Biochemist: Our target is a polymerase nucleotidyl transferase domain-containing protein from Thermoproteaceae: MDVLKWREGLRRRAYELARLVASSVSGTVFLVGSYARGDFAEDSDIDVLVVGRFSEPPHKRLLDLRTPPGVEVIALTLEEAFKAVERCYPIARDVALGVVLRDDLGIAERLISTAARCVSRSQ

The starting design is a 77-residue minibinder: GAAELDRLFRRVVPATPDLSPSQRRQARRIAYIIRDDVIGQGVENPQEAIARALAEIIGPMLGRDPEELYRQFRRLI

Co-folded model of the target and the binder:
């Protein structure tokens, strides 16, 4: 019982932190990684994908965003996100198994459905 | 071309043994996006630009100077 309650507490906390990040940006936001899949450990990073409008190169985005400790954020443009799932780049699996936190762009279902074939092919 | 740039990405991430599994996964997530961005910019030295961008991602992960890492990554080209 305590182990199962402890794991649920970790998951709930991770979702709360990810939703705080989602509330601080505009665009389409997913929880991804081990917390989205459910196979997290206590020390797992909380991975968040933000799809939005960015003028900076990929490695310089969201430098001014204050993220809670333990949260890792990846920022992609709409074009980059669709190309990534169409080409089955590594992040496509994260999208296919992700949890939608926010969808200002109205694209979450389309991104997930496009990414889905990337997971089934590798199984 | 793109094949040469892809080889750089595949060398850099495995060749940085101090990265944890989660940091390695994060770096791999971004690497393909960086490659496409650099190619789309049409820069004169795309391998150099990619190495610098990866160093700027990985440096903070390891608490290391991105310029020092860039010089290491360039040797893998």
């Amino acid at each position: 019982m305590d182990v199962l309650k402890w794991r649920e507490g970790l998951r709930r906390r991770a979702y709360e932190l990810a939703r705080l990040v989602a509330s601080s940006v505009s665009g389409t936001v997913f929880l991804v990684g081990s917390y989205a899949r459910g196979d997290f450990a206590e020390d797992s990073d909380i991975d968040v994908l933000v799809v939005g409008r960015f003028s900076e190169p990929p490695h310089k985005r969201l430098l001014d965003l204050r993220t809670p400790p333990g949260v890792e954020v990846i920022a992609l443009t709409l074009e980059e996100a669709f190309k990534a799932v169409e080409r089955c780049y590594p992040i496509a699996r994260d999208v296919a198994l992700g949890v939608v936190l926010r969808d200002d762009l109205g694209i979450a279902e389309r991104l997930i459905s496009t990414a889905a074939r990337c997971v089934s092919r590798s199984q | 071309g793109a094949a040469e740039l892809d080889r750089l990405f595949r060398r850099v991430v495995p060749a940085t043994p101090d990265l944890s599994p989660s940091q390695r996964r994060q770096a791999r997530r971004i690497a393909y996006i960086i490659r496409d961005d650099v190619i789309g910019q049409g820069v004169e030295n795309p391998q150099e630009a990619i190495a610098r961008a990866l160093a700027e991602i990985i440096g903070p992960m390891l608490g290391r100077d991105p310029e020092e890492l860039y010089r290491q990554f360039r040797r893998l080209i």

How does it sit on the target?

Structural biologist: All the structures and binding effects here are computed predictions, not experimental measurements. The binder's second helix makes most of the contacts. Its Arg29 forms salt bridges with target Asp47 and Asp94, Ile33 rests against target Pro58, Leu76 and Glu80, and Asp36 pairs with target Lys83. Binder Tyr32, Arg35 and Asp36 gather around target Tyr89. From the third helix, Ala53, Glu56 and Ile57 meet His59 in a target loop.

Biochemist: Is S22F with Y32I an improvement or a regression?

Structural biologist: A large predicted regression. In the parent sequence, Ser22 hydrogen-bonds to target Asp45, and Tyr32 lies against target Tyr89 and Pro90. The mutant cannot be placed reliably. Phenylalanine lacks serine's hydroxyl, but either substitution could be responsible.

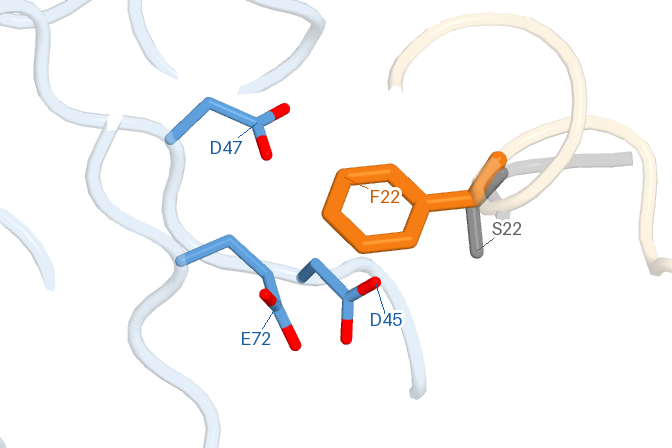
S22F overlaid on the parent pose, with the old side chain gray, the new one orange, and target Asp45, Asp47 and Glu72 blue. Each close-up shows one of several predicted models, with close polar atoms joined by dashes; the text follows the consensus of the predictions, so the two can differ.

Biochemist: If we make R25Y, R29E and E56Q, do we lose affinity?

Structural biologist: Yes, predicted affinity falls sharply, and no dependable pose emerges. Binder Arg25 has no steady partner, but R29E puts a negative charge where two target aspartates would probably repel it. E56Q also removes the charge that pairs with target Lys60.

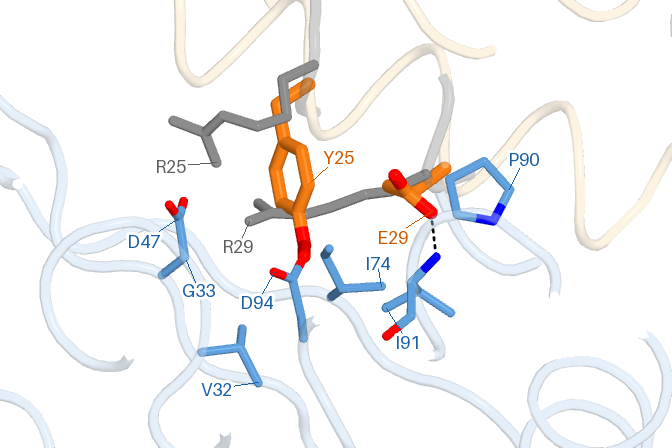
R29E and R25Y, with target Asp47, Ile74, Pro90 and Asp94.

Biochemist: True or false: R25A with D36P would boost affinity.

Structural biologist: False; modelled affinity drops steeply, leaving the pose uncertain. Proline cannot reproduce binder Asp36's salt bridge to target Lys83 or its hydrogen bond to Tyr89. That seems the likelier cause, though the two substitutions are not separated.

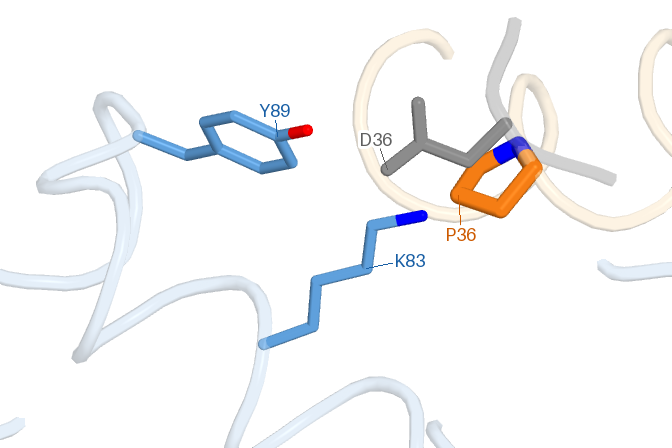
D36P overlaid on the parent pose, with target Lys83 and Tyr89.

Biochemist: Do R29K, Y32N and I33M improve binding or set it back?

Structural biologist: They are predicted to set it far back, with no convincing pose. Lysine keeps binder Arg29's charge, but may not span both target aspartates as arginine's broad tip does. The other substitutions alter side chains that lean on target Tyr89 and Leu76, so the blame may be shared.

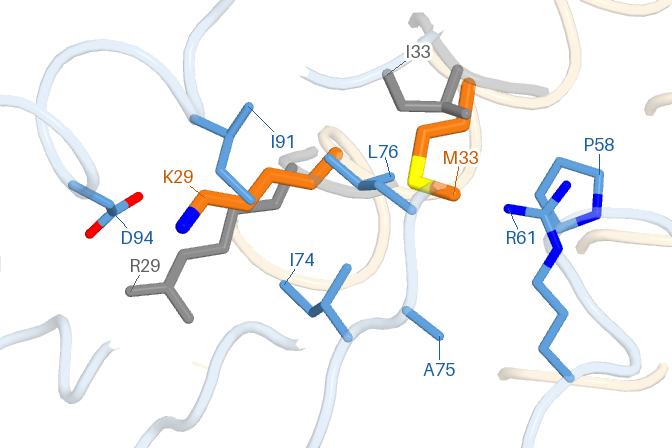
R29K and I33M overlaid on the parent pose, with target Pro58, Ile74, Leu76 and Asp94.

Biochemist: Does D37W cost us affinity?

Structural biologist: No, we gain predicted affinity, and this becomes the parent sequence. Binder Asp37 touches only target Pro58, whereas tryptophan covers Pro57 too. Proline rings pack well against aromatic faces, which probably explains the gain. It comes even though binder Ser22 loses its hydrogen bond and binder Arg29 now lies near the like charge of target Arg37.

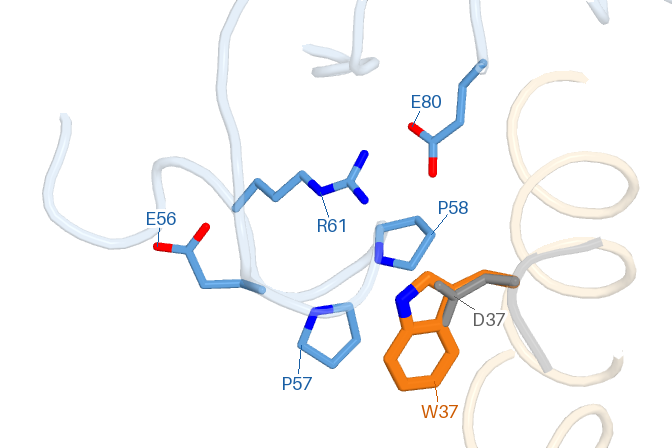
D37W, with target Glu56, Pro57 and Pro58.

Biochemist: True or false: adding I34W and E56N would strengthen binding.

Structural biologist: False; computed binding is much weaker, and the mutant has no trustworthy placement. Binder Ile34 sits against target Pro58 and His59, where tryptophan may be too bulky. Asparagine also cannot keep binder Glu56's salt bridge to target Lys60.

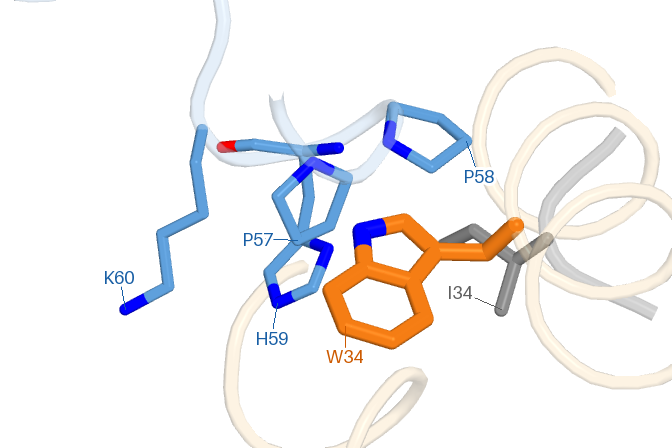
I34W overlaid on the parent pose, with target Pro58, His59 and Lys60.

Biochemist: Is the D36E, A53L and E56R mutant a step forward or back?

Structural biologist: A long step back in the prediction, with its contacts unresolved. Arginine at binder position 56 could repel target Lys60, and a longer acid at 36 might fit target Lys83 and Tyr89 poorly. The effect of leucine beside target His59 cannot be separated from these.

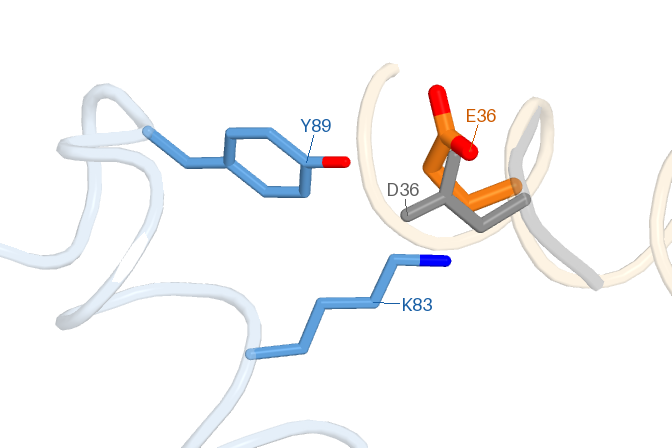
D36E overlaid on the parent pose, with target Lys83 and Tyr89.

Biochemist: If we make R28E, Y32P and A53M, does affinity fall?

Structural biologist: No, it is predicted to rise, and all three enter the parent sequence. Binder Glu28 only grazes target Pro90, which arginine rests against, while Pro32 keeps target Tyr89 but loses Pro90. Met53 offers target His59 a larger surface than alanine does, and binder Ser22 regains its hydrogen bond. Those two changes may help, but the contacts don't fully explain the gain, especially as proline usually strains a helix.

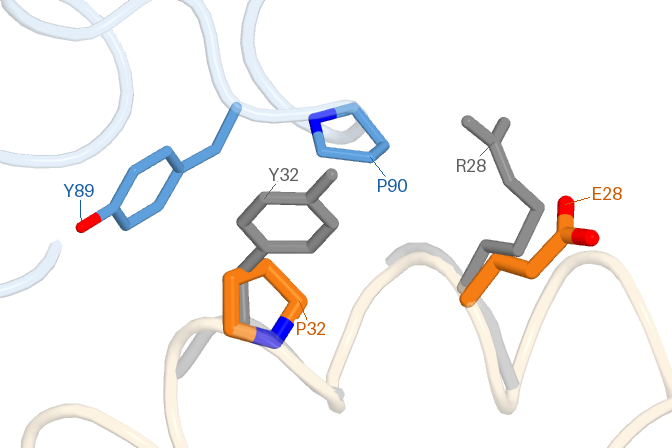
Y32P and R28E, with target Tyr89 and Pro90.

Biochemist: True or false: I50F with I57L would raise affinity.

Structural biologist: True, modelled affinity goes up, and both are carried forward. Binder position 50 has no steady target contact before or after, and Leu57 meets target His59 as isoleucine does. Elsewhere, binder Pro32 picks up target Pro90 and binder Ile34 picks up His59, while binder Ile30 leaves target Pro58 and His59. The helices may be settling differently, but neither substitution can take the credit alone.

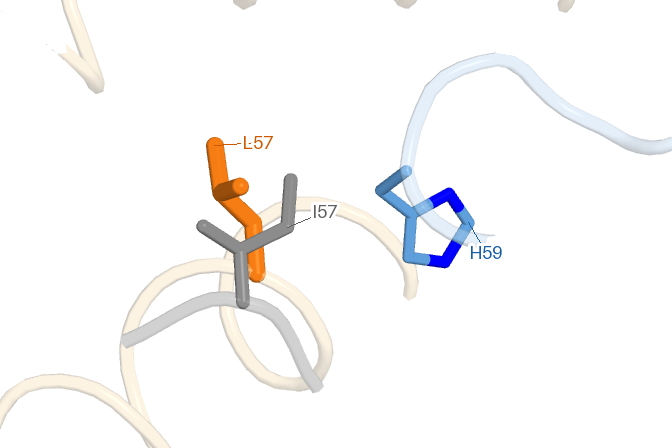
I57L, with target His59.

Biochemist: Are Q26Y, D36N and L57R together an improvement or a regression?

Structural biologist: A predicted regression, despite new contacts. Binder Tyr26 keeps target Ile74, reaches Glu72 and hydrogen-bonds to the Val73 backbone, while binder Arg57 adds a salt bridge to target Glu72. However, Asn36 retains only its hydrogen bond to target Tyr89, losing the packing there and the Lys83 salt bridge. That loss may outweigh the additions.

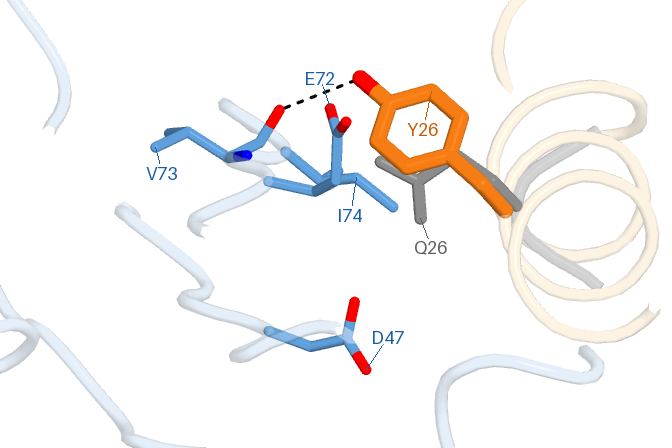
Q26Y, with target Glu72, Val73 and Ile74.

Biochemist: Do we lose affinity with Q26N alone?

Structural biologist: No, predicted affinity holds, and the parent sequence stays as it is. Binder Gln26 lies against target Ile74, while the shorter asparagine only brushes it and the nearby acids. That packing appears to contribute little.

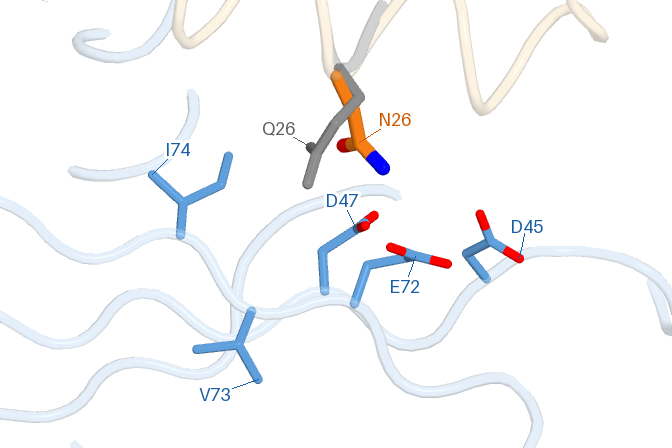
Q26N, with target Asp45, Asp47, Glu72 and Ile74.

Biochemist: True or false: I33Y would tighten binding.

Structural biologist: False; binding is expected to weaken. Tyrosine keeps binder Ile33's contacts with target Pro58, Leu76, Glu80 and Tyr89, and adds Ile74 and Ala84. But binder Gln26 comes off target Ile74, and binder Pro32 off target Pro90. The ring may be too large for this site, displacing its neighbours.

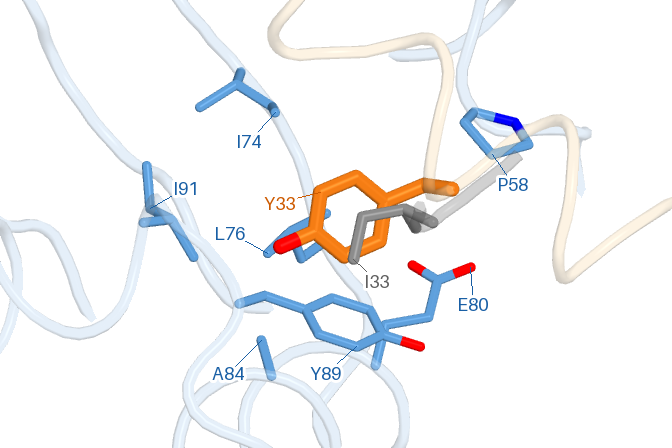
I33Y, with target Pro58, Ile74, Leu76, Glu80, Ala84 and Tyr89.

Biochemist: Is Q26R with I34L better or worse than the parent sequence?

Structural biologist: Neither; it is predicted to perform on par, so neither substitution is kept. Binder Arg26 trades packing against target Ile74 for a salt bridge to Glu72 and a hydrogen bond to the Val73 backbone. Leu34 touches target Pro58 and His59 just as isoleucine does. The new polar bonds may only repay the cost of shedding water.

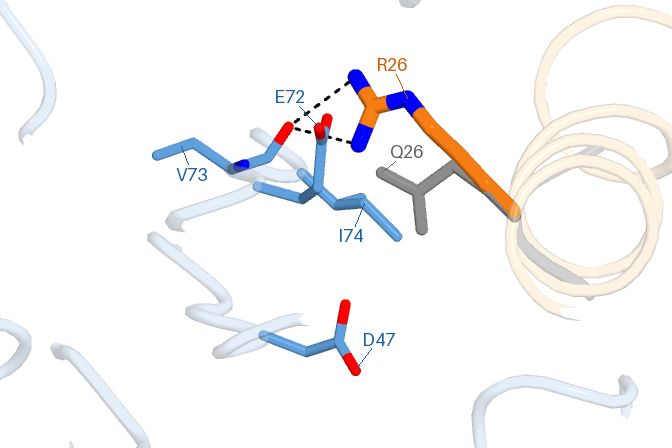
Q26R, with target Glu72, Val73 and Ile74.

Biochemist: If we make R35W, do we lose affinity?

Structural biologist: Yes, computed affinity falls. Binder Arg35 hydrogen-bonds to target Tyr89, whereas tryptophan finds no lasting partner, and binder Ile34 also slips off target His59. A long, flexible hydrogen-bond donor seems to suit this spot better than aromatic bulk.

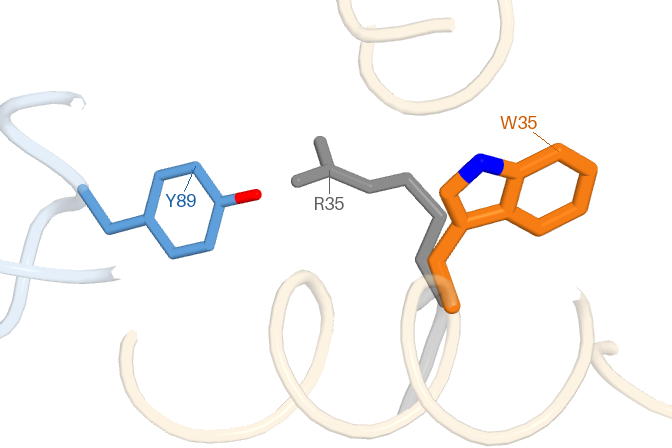
R35W, with target Tyr89.

Biochemist: True or false: R35M with E56L would boost affinity.

Structural biologist: False; predicted affinity goes down. Met35 also loses the bond to target Tyr89. Binder Leu56 touches target His59 but gives up glutamate's hydrogen bond to it and the salt bridge to Lys60, while binder Ile34 and Leu57 both lose His59. Nonpolar side chains appear to be poor replacements for this pair.

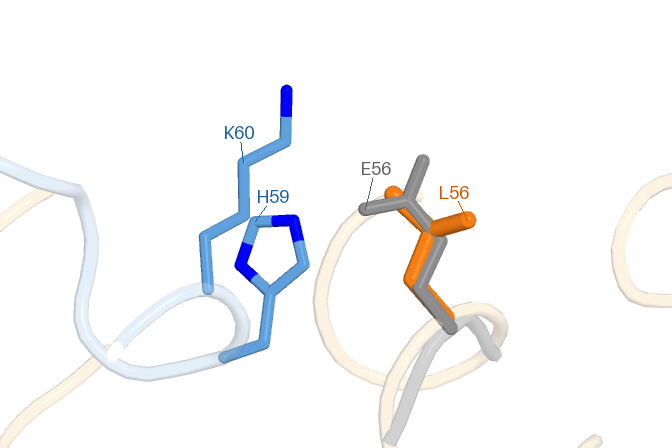
E56L, with target His59 and Lys60.

Biochemist: Do S22N, Q26V and R29G amount to an improvement or a regression?

Structural biologist: A regression in modelled binding. Binder Asn22 touches target Asp45 without serine's hydrogen bond, and Val26 maintains contact with target Ile74. Gly29 merely skims target Pro90 and Ile91, with both salt bridges gone. That is plausibly the main cost, though it isn't isolated.

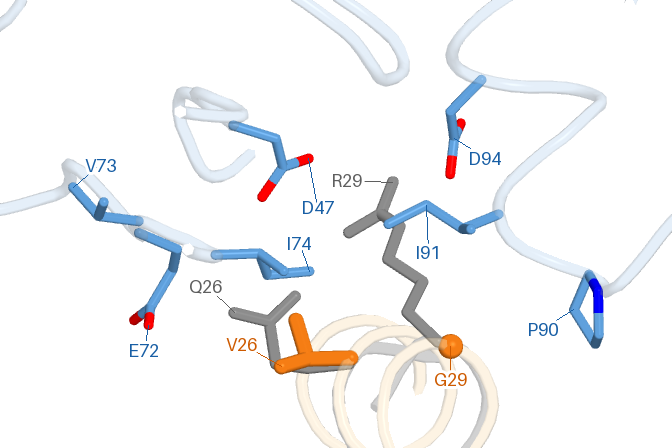
R29G and Q26V, with target Asp47, Ile74 and Asp94.

Biochemist: Would R25H, P32D and L57I cost us affinity?

Structural biologist: Yes, the predicted loss is large. Binder position 25 still has no steady partner, and 57 still meets target His59. Asp32 keeps target Tyr89 but loses Pro90, and binder Gln26 leaves target Ile74. A charge may be unwelcome against those rings, but such modest contact changes don't account for the size of the drop.

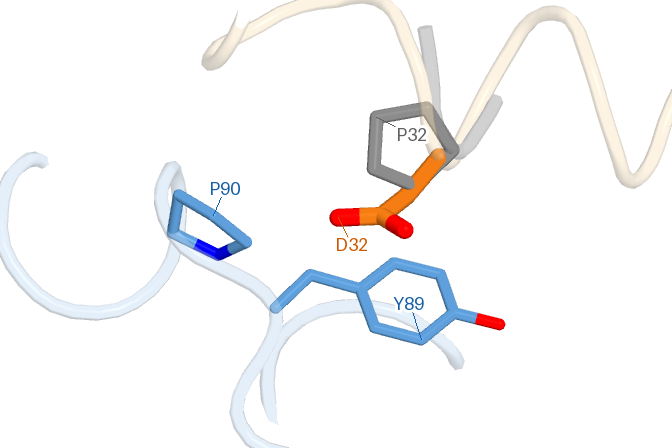
P32D, with target Tyr89 and Pro90.

Biochemist: True or false: W37Y would increase affinity.

Structural biologist: False; predicted affinity stays level, and the parent sequence keeps Trp37. Tyrosine loses contact with target Glu56 but still covers Pro57 and Pro58, suggesting that an aromatic face on the prolines is what matters.

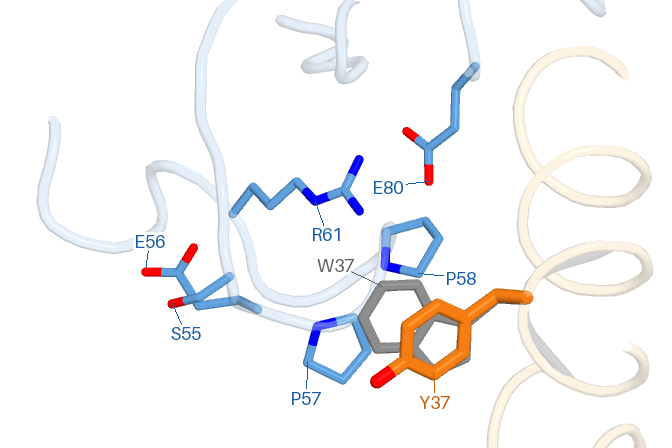
W37Y, with target Glu56, Pro57 and Pro58.

Biochemist: Which design comes out best overall?

Structural biologist: The one carrying R28E, Y32P, D37W, I50F, A53M and I57L, which is predicted to bind far better than the start and has a confidently modelled interface: GAAELDRLFRRVVPATPDLSPSQRRQAERIAPIIRDWVIGQGVENPQEAFARMLAELIGPMLGRDPEELYRQFRRLI

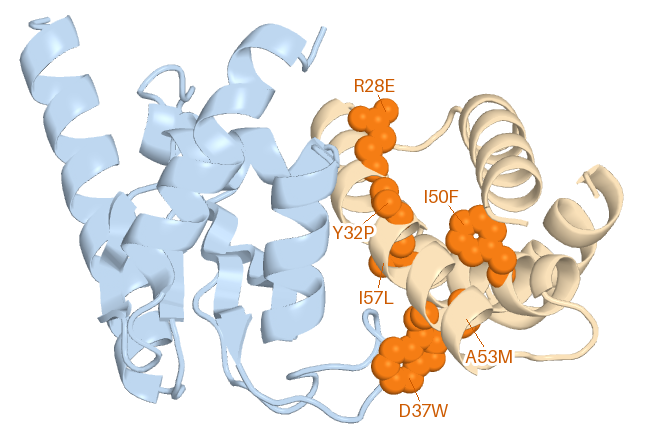
The whole final complex, with the target pale blue, the binder pale orange, and side chains that differ from the start as orange spheres.

Biochemist: So what does this target want from a binder?

Structural biologist: The predictions favor an aromatic side chain at binder position 37 over target Pro57 and Pro58, a compact hydrophobic one such as isoleucine at 33, and arginine at 35 to bond with target Tyr89. Single substitutions support each of these.

They also favor keeping binder Arg29 between target Asp47 and Asp94, binder Asp36 beside target Lys83, and binder Glu56 beside target His59 and Lys60, although that evidence comes from combined substitutions. The best design surrounds target His59 with the binder's nonpolar Ile34, Met53 and Leu57, and sets Pro32 against target Tyr89 and Pro90, but their individual contributions are uncertain. Binder position 26 has room for variation.

The predictions argue against removing or reversing the paired charges, putting bulky aromatics at 33 or 35, and assuming that more contacts mean a better design.